The target is a DUF4164 domain-containing protein, and the sequence used here may be a single domain of it. Its binding site is a largely helical surface, where alanines and larger hydrophobic residues lie among charged side chains, many of them acidic.

Target sequence: MSNESSMSEAELNNRIRILEDNIRQLIEQAAAASGERNEARIADRLSQQNEELERLTRERDARSKK

The starting design is a helical minibinder of 93 residues: SGELDEAERTLREIEAGASPELVADIRRLQRMFREFRAAFEAGDPEADRLGSEVIHFGLDIMRKFPEAADRLRLLLTNLAVYLFRARRAAKSQ

The predicted pose of the binder on its target:
């Protein structure tokens, strides 16, 4: 299955927090960005990390509901 | 554009369900967004600074009000990606 199912609750929460912080930093970089290559890379990373955050958040919520 | 319309819709939805403290911040963000949008649609170079201010204040609201964080994160992510793509399209054609 996915690696999310094997993580401890504490590890899952920590990874979610890290993704939230990373996404915040990427949004700030997006607001300040210059340089064509940097902008495309930031947008790709935002999309990828936001998708991963949604996946981990679903796993966390599923565990809470039982 | 559709993306900017959706951002305004999301802000109205957050406002409708918000506590008094969140409502005050969301209304300020809505005013900032409208100023940004007017500049952006007019081709005003001030739009970049105004868009940055919208994003930074939105991030501050996310920190203060976890109940709005998921919706604001998605809104700010989509706005940032949209602005990047718009700027790149203007240069790359």
């Amino acid at each position: 299955m996915s690696n999310e199912s094997s993580m401890s609750e504490a590890e899952l929460n920590n990874r979610i927090r890290i993704l939230e912080d990373n996404i915040r930093q990427l949004i700030e970089q997006a607001a300040a960005a210059s340089g064509e290559r940097n902008e495309a890379r930031i947008a790709d990373r935002l999309s990828q990390q936001n998708e991963e955050l949604e996946r981990l958040t679903r796993e966390r919520d599923a565990r809470s509901k039982k | 554009s559709g993306e900017l319309d959706e951002a305004e819709r999301t802000l109205r939805e957050i406002e409708a369900g918000a506590s008094p403290e969140l409502v005050a911040d969301i209304r300020r963000l809505q005013r900032m967004f409208r100023e940004f949008r007017a500049a952006f649609e007019a081709g005003d170079p001030e739009a970049d600074r105004l868009g940055s201010e919208v994003i930074h204040f939105g991030l501050d609201i996310m920190r203060k009000f976890p109940e709005a964080a998921d919706r604001l994160r998605l809104l700010l992510t989509n706005l940032a990606v949209y602005l990047f793509r718009a700027r790149r399209a203007a240069k790359s054609q």

The binder meets the target with its third and fourth helices. Each round makes one or two swaps in the current lead, the best design so far, and compares the variant with it. All structures and binding outcomes here are computed rather than measured.

## Round 1: Arg73→Pro

Binder Arg73, on helix 4, forms a salt bridge with target Glu20 and rests against Ile23 and Leu53. For Arg73→Pro, the model expects binding to fall. No reliable bound arrangement emerges, plausibly because proline removes the charge and also disturbs the helix.

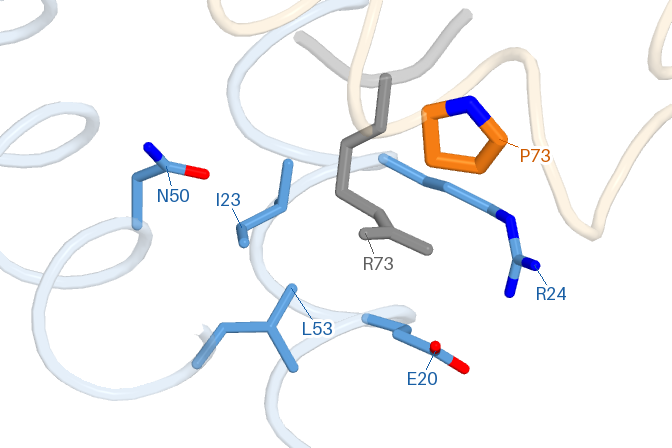
Arg73→Pro near target Glu20, Ile23 and Leu53, with the old side chain in gray, the new one in orange and target residues in blue. In every panel, a dashed line is a polar contact in that particular model; the text goes by what most predictions agree on, which may be fewer bonds.

## Round 2: Arg73→Trp

The same arginine, paired with target Glu20, now gives way to a large aromatic residue. Predicted affinity for the Arg73→Trp variant goes down. The binder again cannot be placed with confidence. Tryptophan is compatible with a helix, so the arginine side chain itself seems to matter.

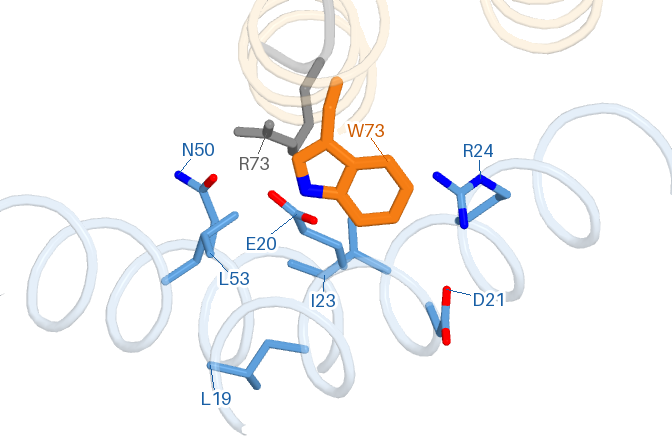
Arg73→Trp near target Glu20, Ile23, Arg24 and Leu53.

## Round 3: Arg63→Ala

Binder Arg63, on helix 3, lies near another positive charge, target Arg24. Arg63→Ala is predicted to have little effect on binding and is not kept. Alanine only grazes Arg24, and any repulsion it relieves appears unimportant.

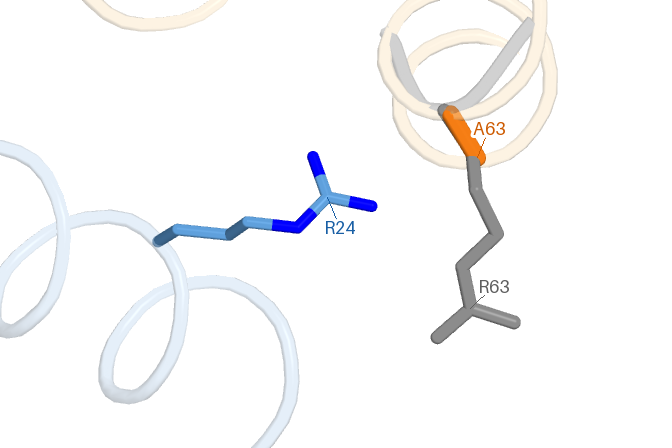
Arg63→Ala beside target Arg24, with the old binder superimposed on the new pose.

## Round 4: Glu15→Phe and Leu59→Ile

Binder Glu15, on helix 1, has no stable target contact, while Leu59, on helix 3, lies against target Ile27 and Glu28. For Glu15→Phe with Leu59→Ile, the model expects binding to fall. The bound arrangement becomes uncertain. Isoleucine branches closer to the backbone and may fit less well, but either swap could be responsible.

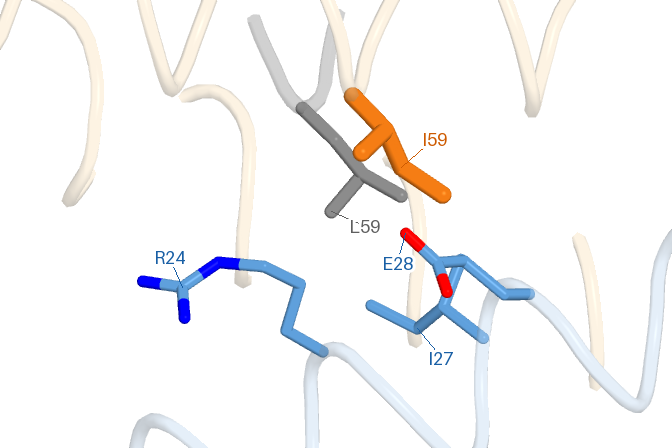
Leu59→Ile near target Arg24, Ile27 and Glu28.

## Round 5: Leu59→Phe

Here Leu59 changes alone, offering a ring to target Ile27 and Glu28. Predicted affinity for the Leu59→Phe variant goes down. No convincing complex forms in the model, which suggests that this patch suits leucine's shape better than a bulkier, flat side chain.

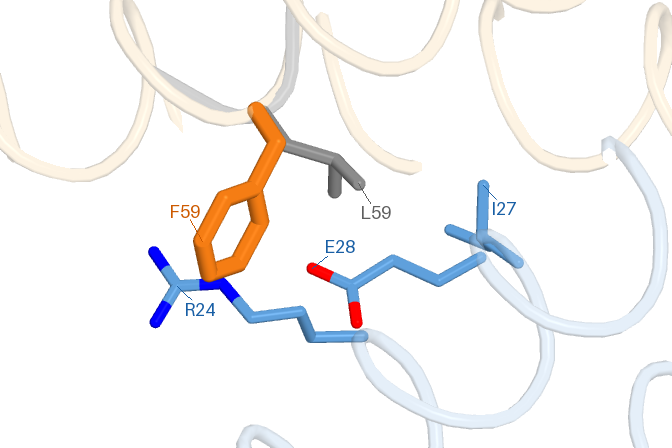
Leu59→Phe near target Arg24, Ile27 and Glu28, with the variant superimposed on the earlier design's pose.

## Round 6: Phe84→Trp

Binder Phe84, on helix 4, sits against target Ala33, Glu39 and Ala43. Phe84→Trp leaves predicted binding about the same and is not kept. Tryptophan touches Glu39, Ala40 and Ala43, so this surface seems to accept either ring.

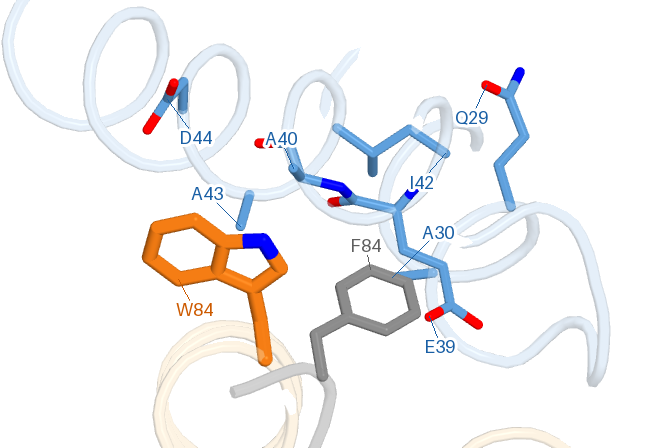
Phe84→Trp near target Ala30, Glu39, Ala40 and Ala43.

## Round 7: Thr77→Met

Binder Thr77, on helix 4, touches target Leu46. For Thr77→Met, the model expects binding to hold. Methionine also reaches target Asn50, but an added contact need not add stability. The starting design remains the current lead.

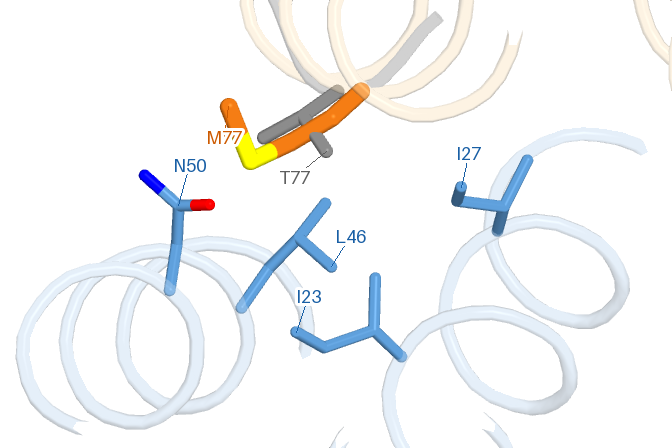
Thr77→Met near target Leu46 and Asn50.

## Round 8: Lys91→Arg

Binder Lys91, near the end of helix 4, makes no lasting contact with the target. Predicted affinity for the Lys91→Arg variant goes up, and it becomes the current lead. Arginine lies along target Glu36 and forms salt bridges with Glu36 and Glu39, probably because its broad guanidinium group spans neighboring carboxylates better than lysine's amine. Elsewhere, binder Ser52 gains a hydrogen bond to the backbone of target Ala31.

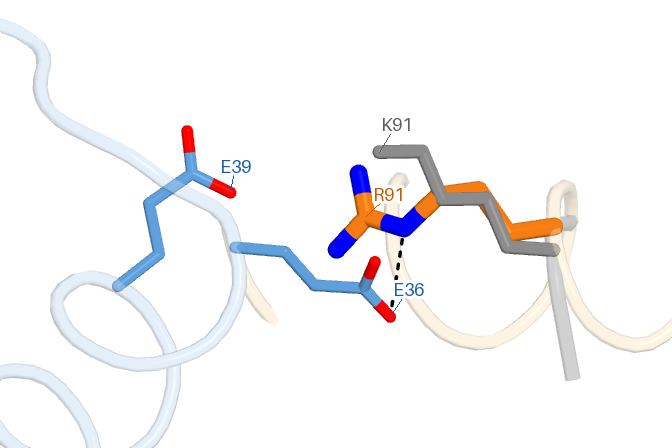
Lys91→Arg near target Glu36 and Glu39, with the old binder superimposed on the new pose.

## Round 9: His56→Tyr and Arg87→Lys

Binder His56, on helix 3, touches target Ala31 and hydrogen-bonds to its backbone, while Arg87, on helix 4, pairs with target Glu39. Together, His56→Tyr and Arg87→Lys are predicted to improve binding greatly, and both are carried forward. Tyrosine rests on Ala31 without the hydrogen bond, and lysine keeps the salt bridge while also packing against Glu39. Binder Arg63 loses a salt bridge to target Glu28. These contacts do not readily explain so large a gain, and neither swap can be credited alone.

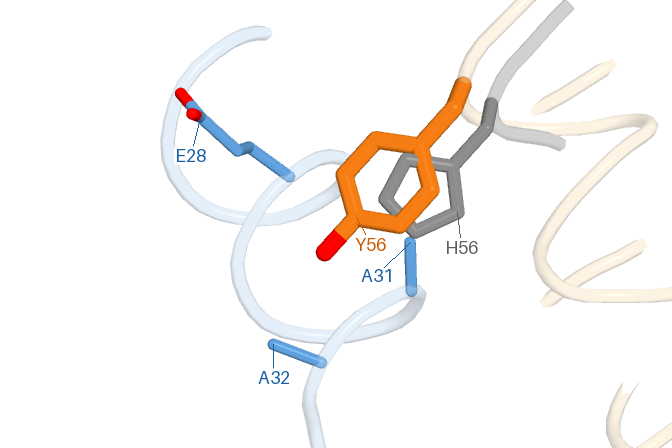
His56→Tyr near target Glu28, Ala31 and Ala32.

## Round 10: Lys87→His

Binder Lys87 lies against target Glu39 and pairs with its charge. For Lys87→His, the model expects binding to fall sharply. Histidine scarcely reaches Glu39, and binder Val81 loses contact with target Ala43. Unlike lysine or arginine, histidine is short and mostly neutral, which probably costs the salt bridge.

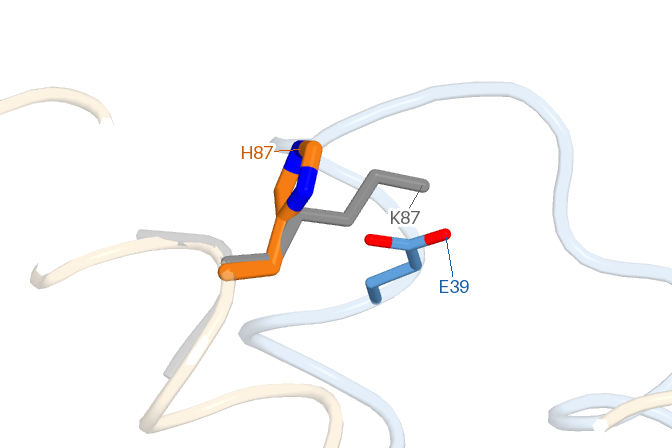
Lys87→His beside target Glu39.

## Round 11: Tyr56→Ile and Leu59→Tyr

Binder Tyr56 rests on target Ala31, and Leu59 on target Ile27 and Glu28. Predicted affinity for the variant with Tyr56→Ile and Leu59→Tyr goes down steeply. The model finds no dependable placement. A poorly fitting ring at position 59 would agree with round 5, although the two swaps are not separated here.

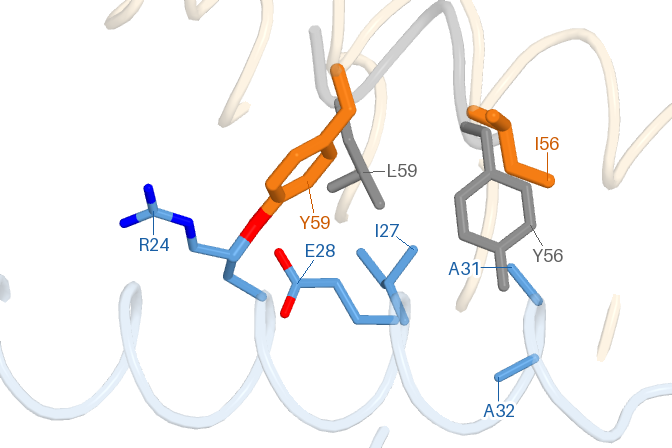
Leu59→Tyr and Tyr56→Ile near target Ile27, Glu28 and Ala31.

## Round 12: Tyr56→Asp

The tyrosine against target Ala31 is now replaced by a short acidic residue. Tyr56→Asp has no clear effect on predicted binding, so tyrosine stays. Aspartate only brushes Ala31, and binder Arg73 is no longer close to target Arg24. The ring at position 56 appears dispensable.

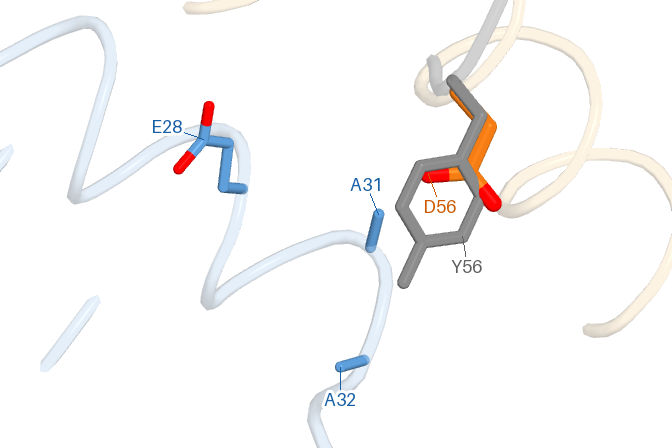
Tyr56→Asp near target Glu28, Ala31 and Ala32.

## Round 13: Asp70→Lys

Binder Asp70, on helix 4, sits near target Glu20, which is also negative. For Asp70→Lys, the model expects binding to fall sharply. Lysine ends up near target Arg60, possibly trading one repulsion for another. Binder Phe84 also shifts from target Ala30 and Ile42 to Ala40, suggesting a wider disturbance.

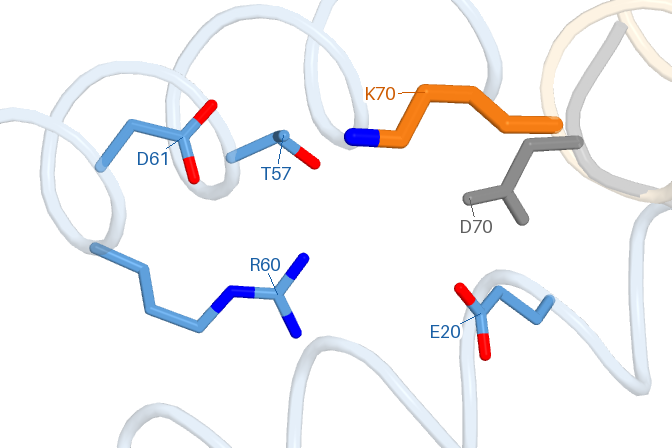
Asp70→Lys near target Glu20 and Arg60.

## Round 14: Val23→Arg and Arg88→Glu

Binder Val23, on helix 2, has no consistent target contact, and Arg88, on helix 4, only grazes target Glu36 and Ala40. Predicted affinity for the variant with Val23→Arg and Arg88→Glu goes down. Arg23 stays out of the interface, and Glu88 skims Ala40. New contacts, including a hydrogen bond from binder Tyr56 to the backbone of target Ala32, do not compensate. Negative charge may be unwelcome near this acidic stretch, but neither swap is tested alone.

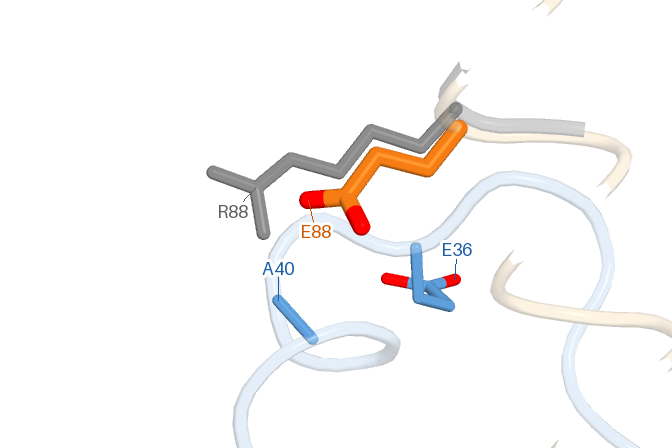
Arg88→Glu near target Glu36 and Ala40.

## Round 15: Asp70→Glu

This swap lengthens binder Asp70, near target Glu20, while preserving its charge. Asp70→Glu is predicted to weaken binding. Glutamate makes no stable target contact, and binder Arg73 no longer lies near target Arg24. Separating like charges would ordinarily help, so the contacts leave this result unexplained.

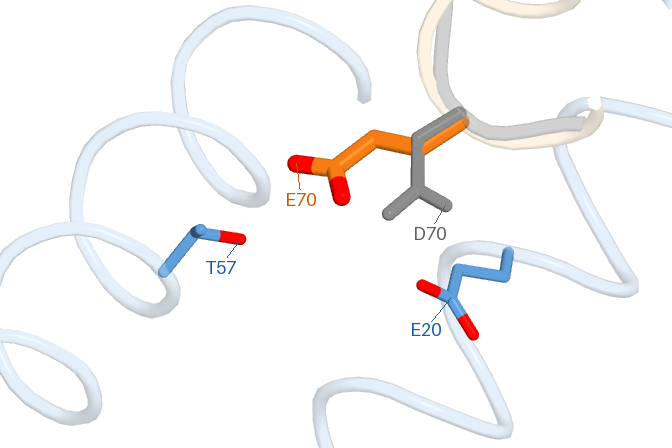
Asp70→Glu with target Glu20 and Thr57.

## Round 16: Leu76→Val

Binder Leu76, on helix 4, presses against target Ile27. For Leu76→Val, the model expects a large fall in binding. No well-defined complex emerges. Valine is shorter and less favorable in helices, so it may both miss Ile27 and loosen helix 4.

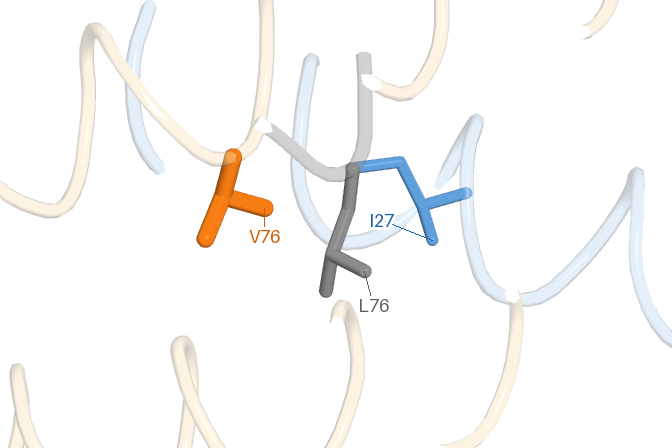
Leu76→Val beside target Ile27.

## Round 17: Gly51→Phe

Binder Gly51, on helix 3, has no side chain and no regular contact with the target. Predicted affinity for the Gly51→Phe variant goes up greatly, making it the current lead. The ring settles on target Ala30, and binder Ser52 now packs against target Ala31. Alanine's small side chain probably leaves room for the ring to bury hydrophobic surface, and replacing glycine may also steady the helix.

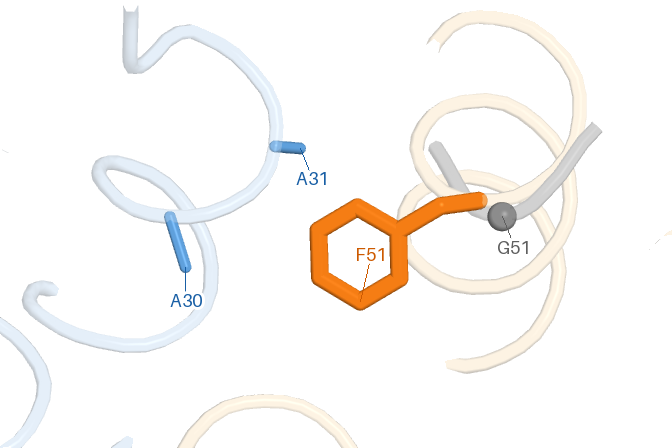
Gly51→Phe near target Ala30 and Ala31.

## Round 18: Phe84→Val

In the current lead, Phe84 covers target Ala30, Ala33, Glu39, Ile42 and Ala43. Phe84→Val is predicted to weaken binding greatly. Valine reaches only Glu39, Ala40 and Ala43. Binder Phe51 and Ser52 also lose their packing, and Arg91 its salt bridge to target Glu39, so a large ring here seems to seat the surrounding interface.

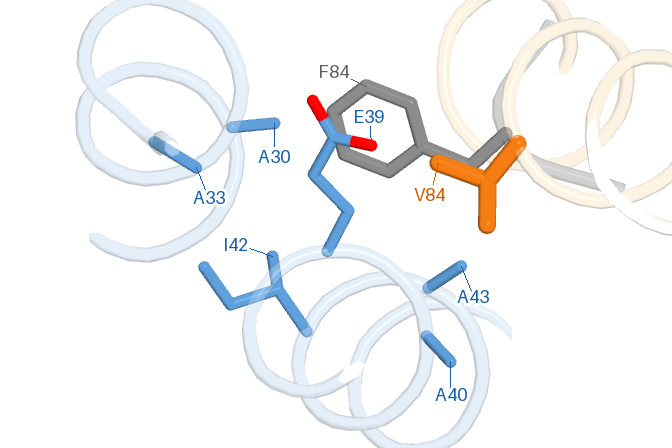
Phe84→Val near target Ala30, Ala33, Glu39, Ile42 and Ala43.

## Round 19: Arg73→Tyr

Binder Arg73 lies against target Glu20 and Ile23 and pairs with the glutamate. For Arg73→Tyr, the model expects binding to fall sharply. Tyrosine touches Glu20 and hydrogen-bonds to target Arg24, while binder Ser52 loses its packing against target Ala31. Like proline and tryptophan, tyrosine cannot form the salt bridge, a likely reason for all three losses.

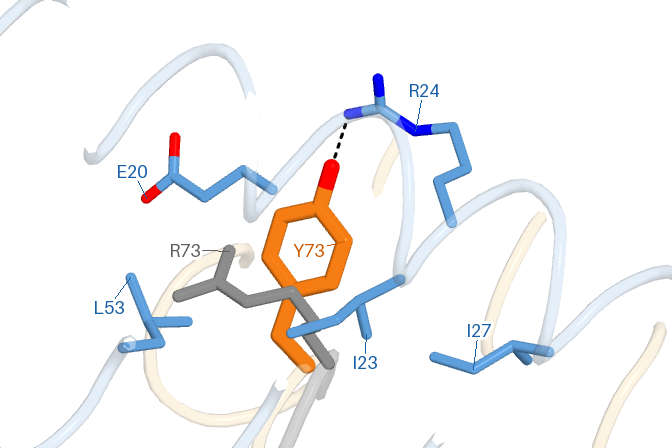
Arg73→Tyr near target Glu20, Ile23 and Arg24.

## The resulting design

The best design in the series is the lead from round 17, which carries Gly51→Phe, His56→Tyr, Arg87→Lys and Lys91→Arg. Its interface is modelled with confidence, and it is predicted to bind far better than the start.

Final sequence: SGELDEAERTLREIEAGASPELVADIRRLQRMFREFRAAFEAGDPEADRLFSEVIYFGLDIMRKFPEAADRLRLLLTNLAVYLFRAKRAARSQ

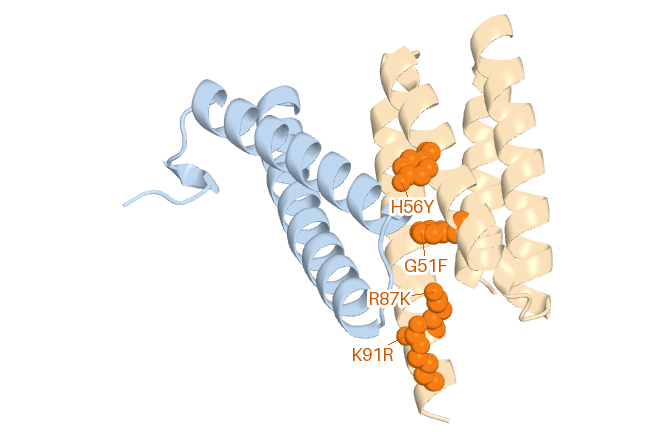
The whole final complex, with the target in pale blue, the binder in pale orange and side chains that differ from the start as orange spheres.

The predictions favor a hydrophobic center flanked by positive charges. In the center, they favor leucines at binder positions 59 and 76 against target Ile27, phenylalanine at 51 over target Ala30, and a large aromatic residue at 84 near target Ala43. On the flanks, they favor arginine at binder position 73 for target Glu20, a long positive side chain such as lysine at 87 for target Glu39, and arginine at 91 for target Glu36 and Glu39.

Binder positions 56, 63 and 77 tolerate the single swaps tried, while position 70 does better with aspartate than with lysine or glutamate. The predictions argue against a ring at 59, shrinking 76 or 84 to valine, and giving up the positive charge at 73 or 87.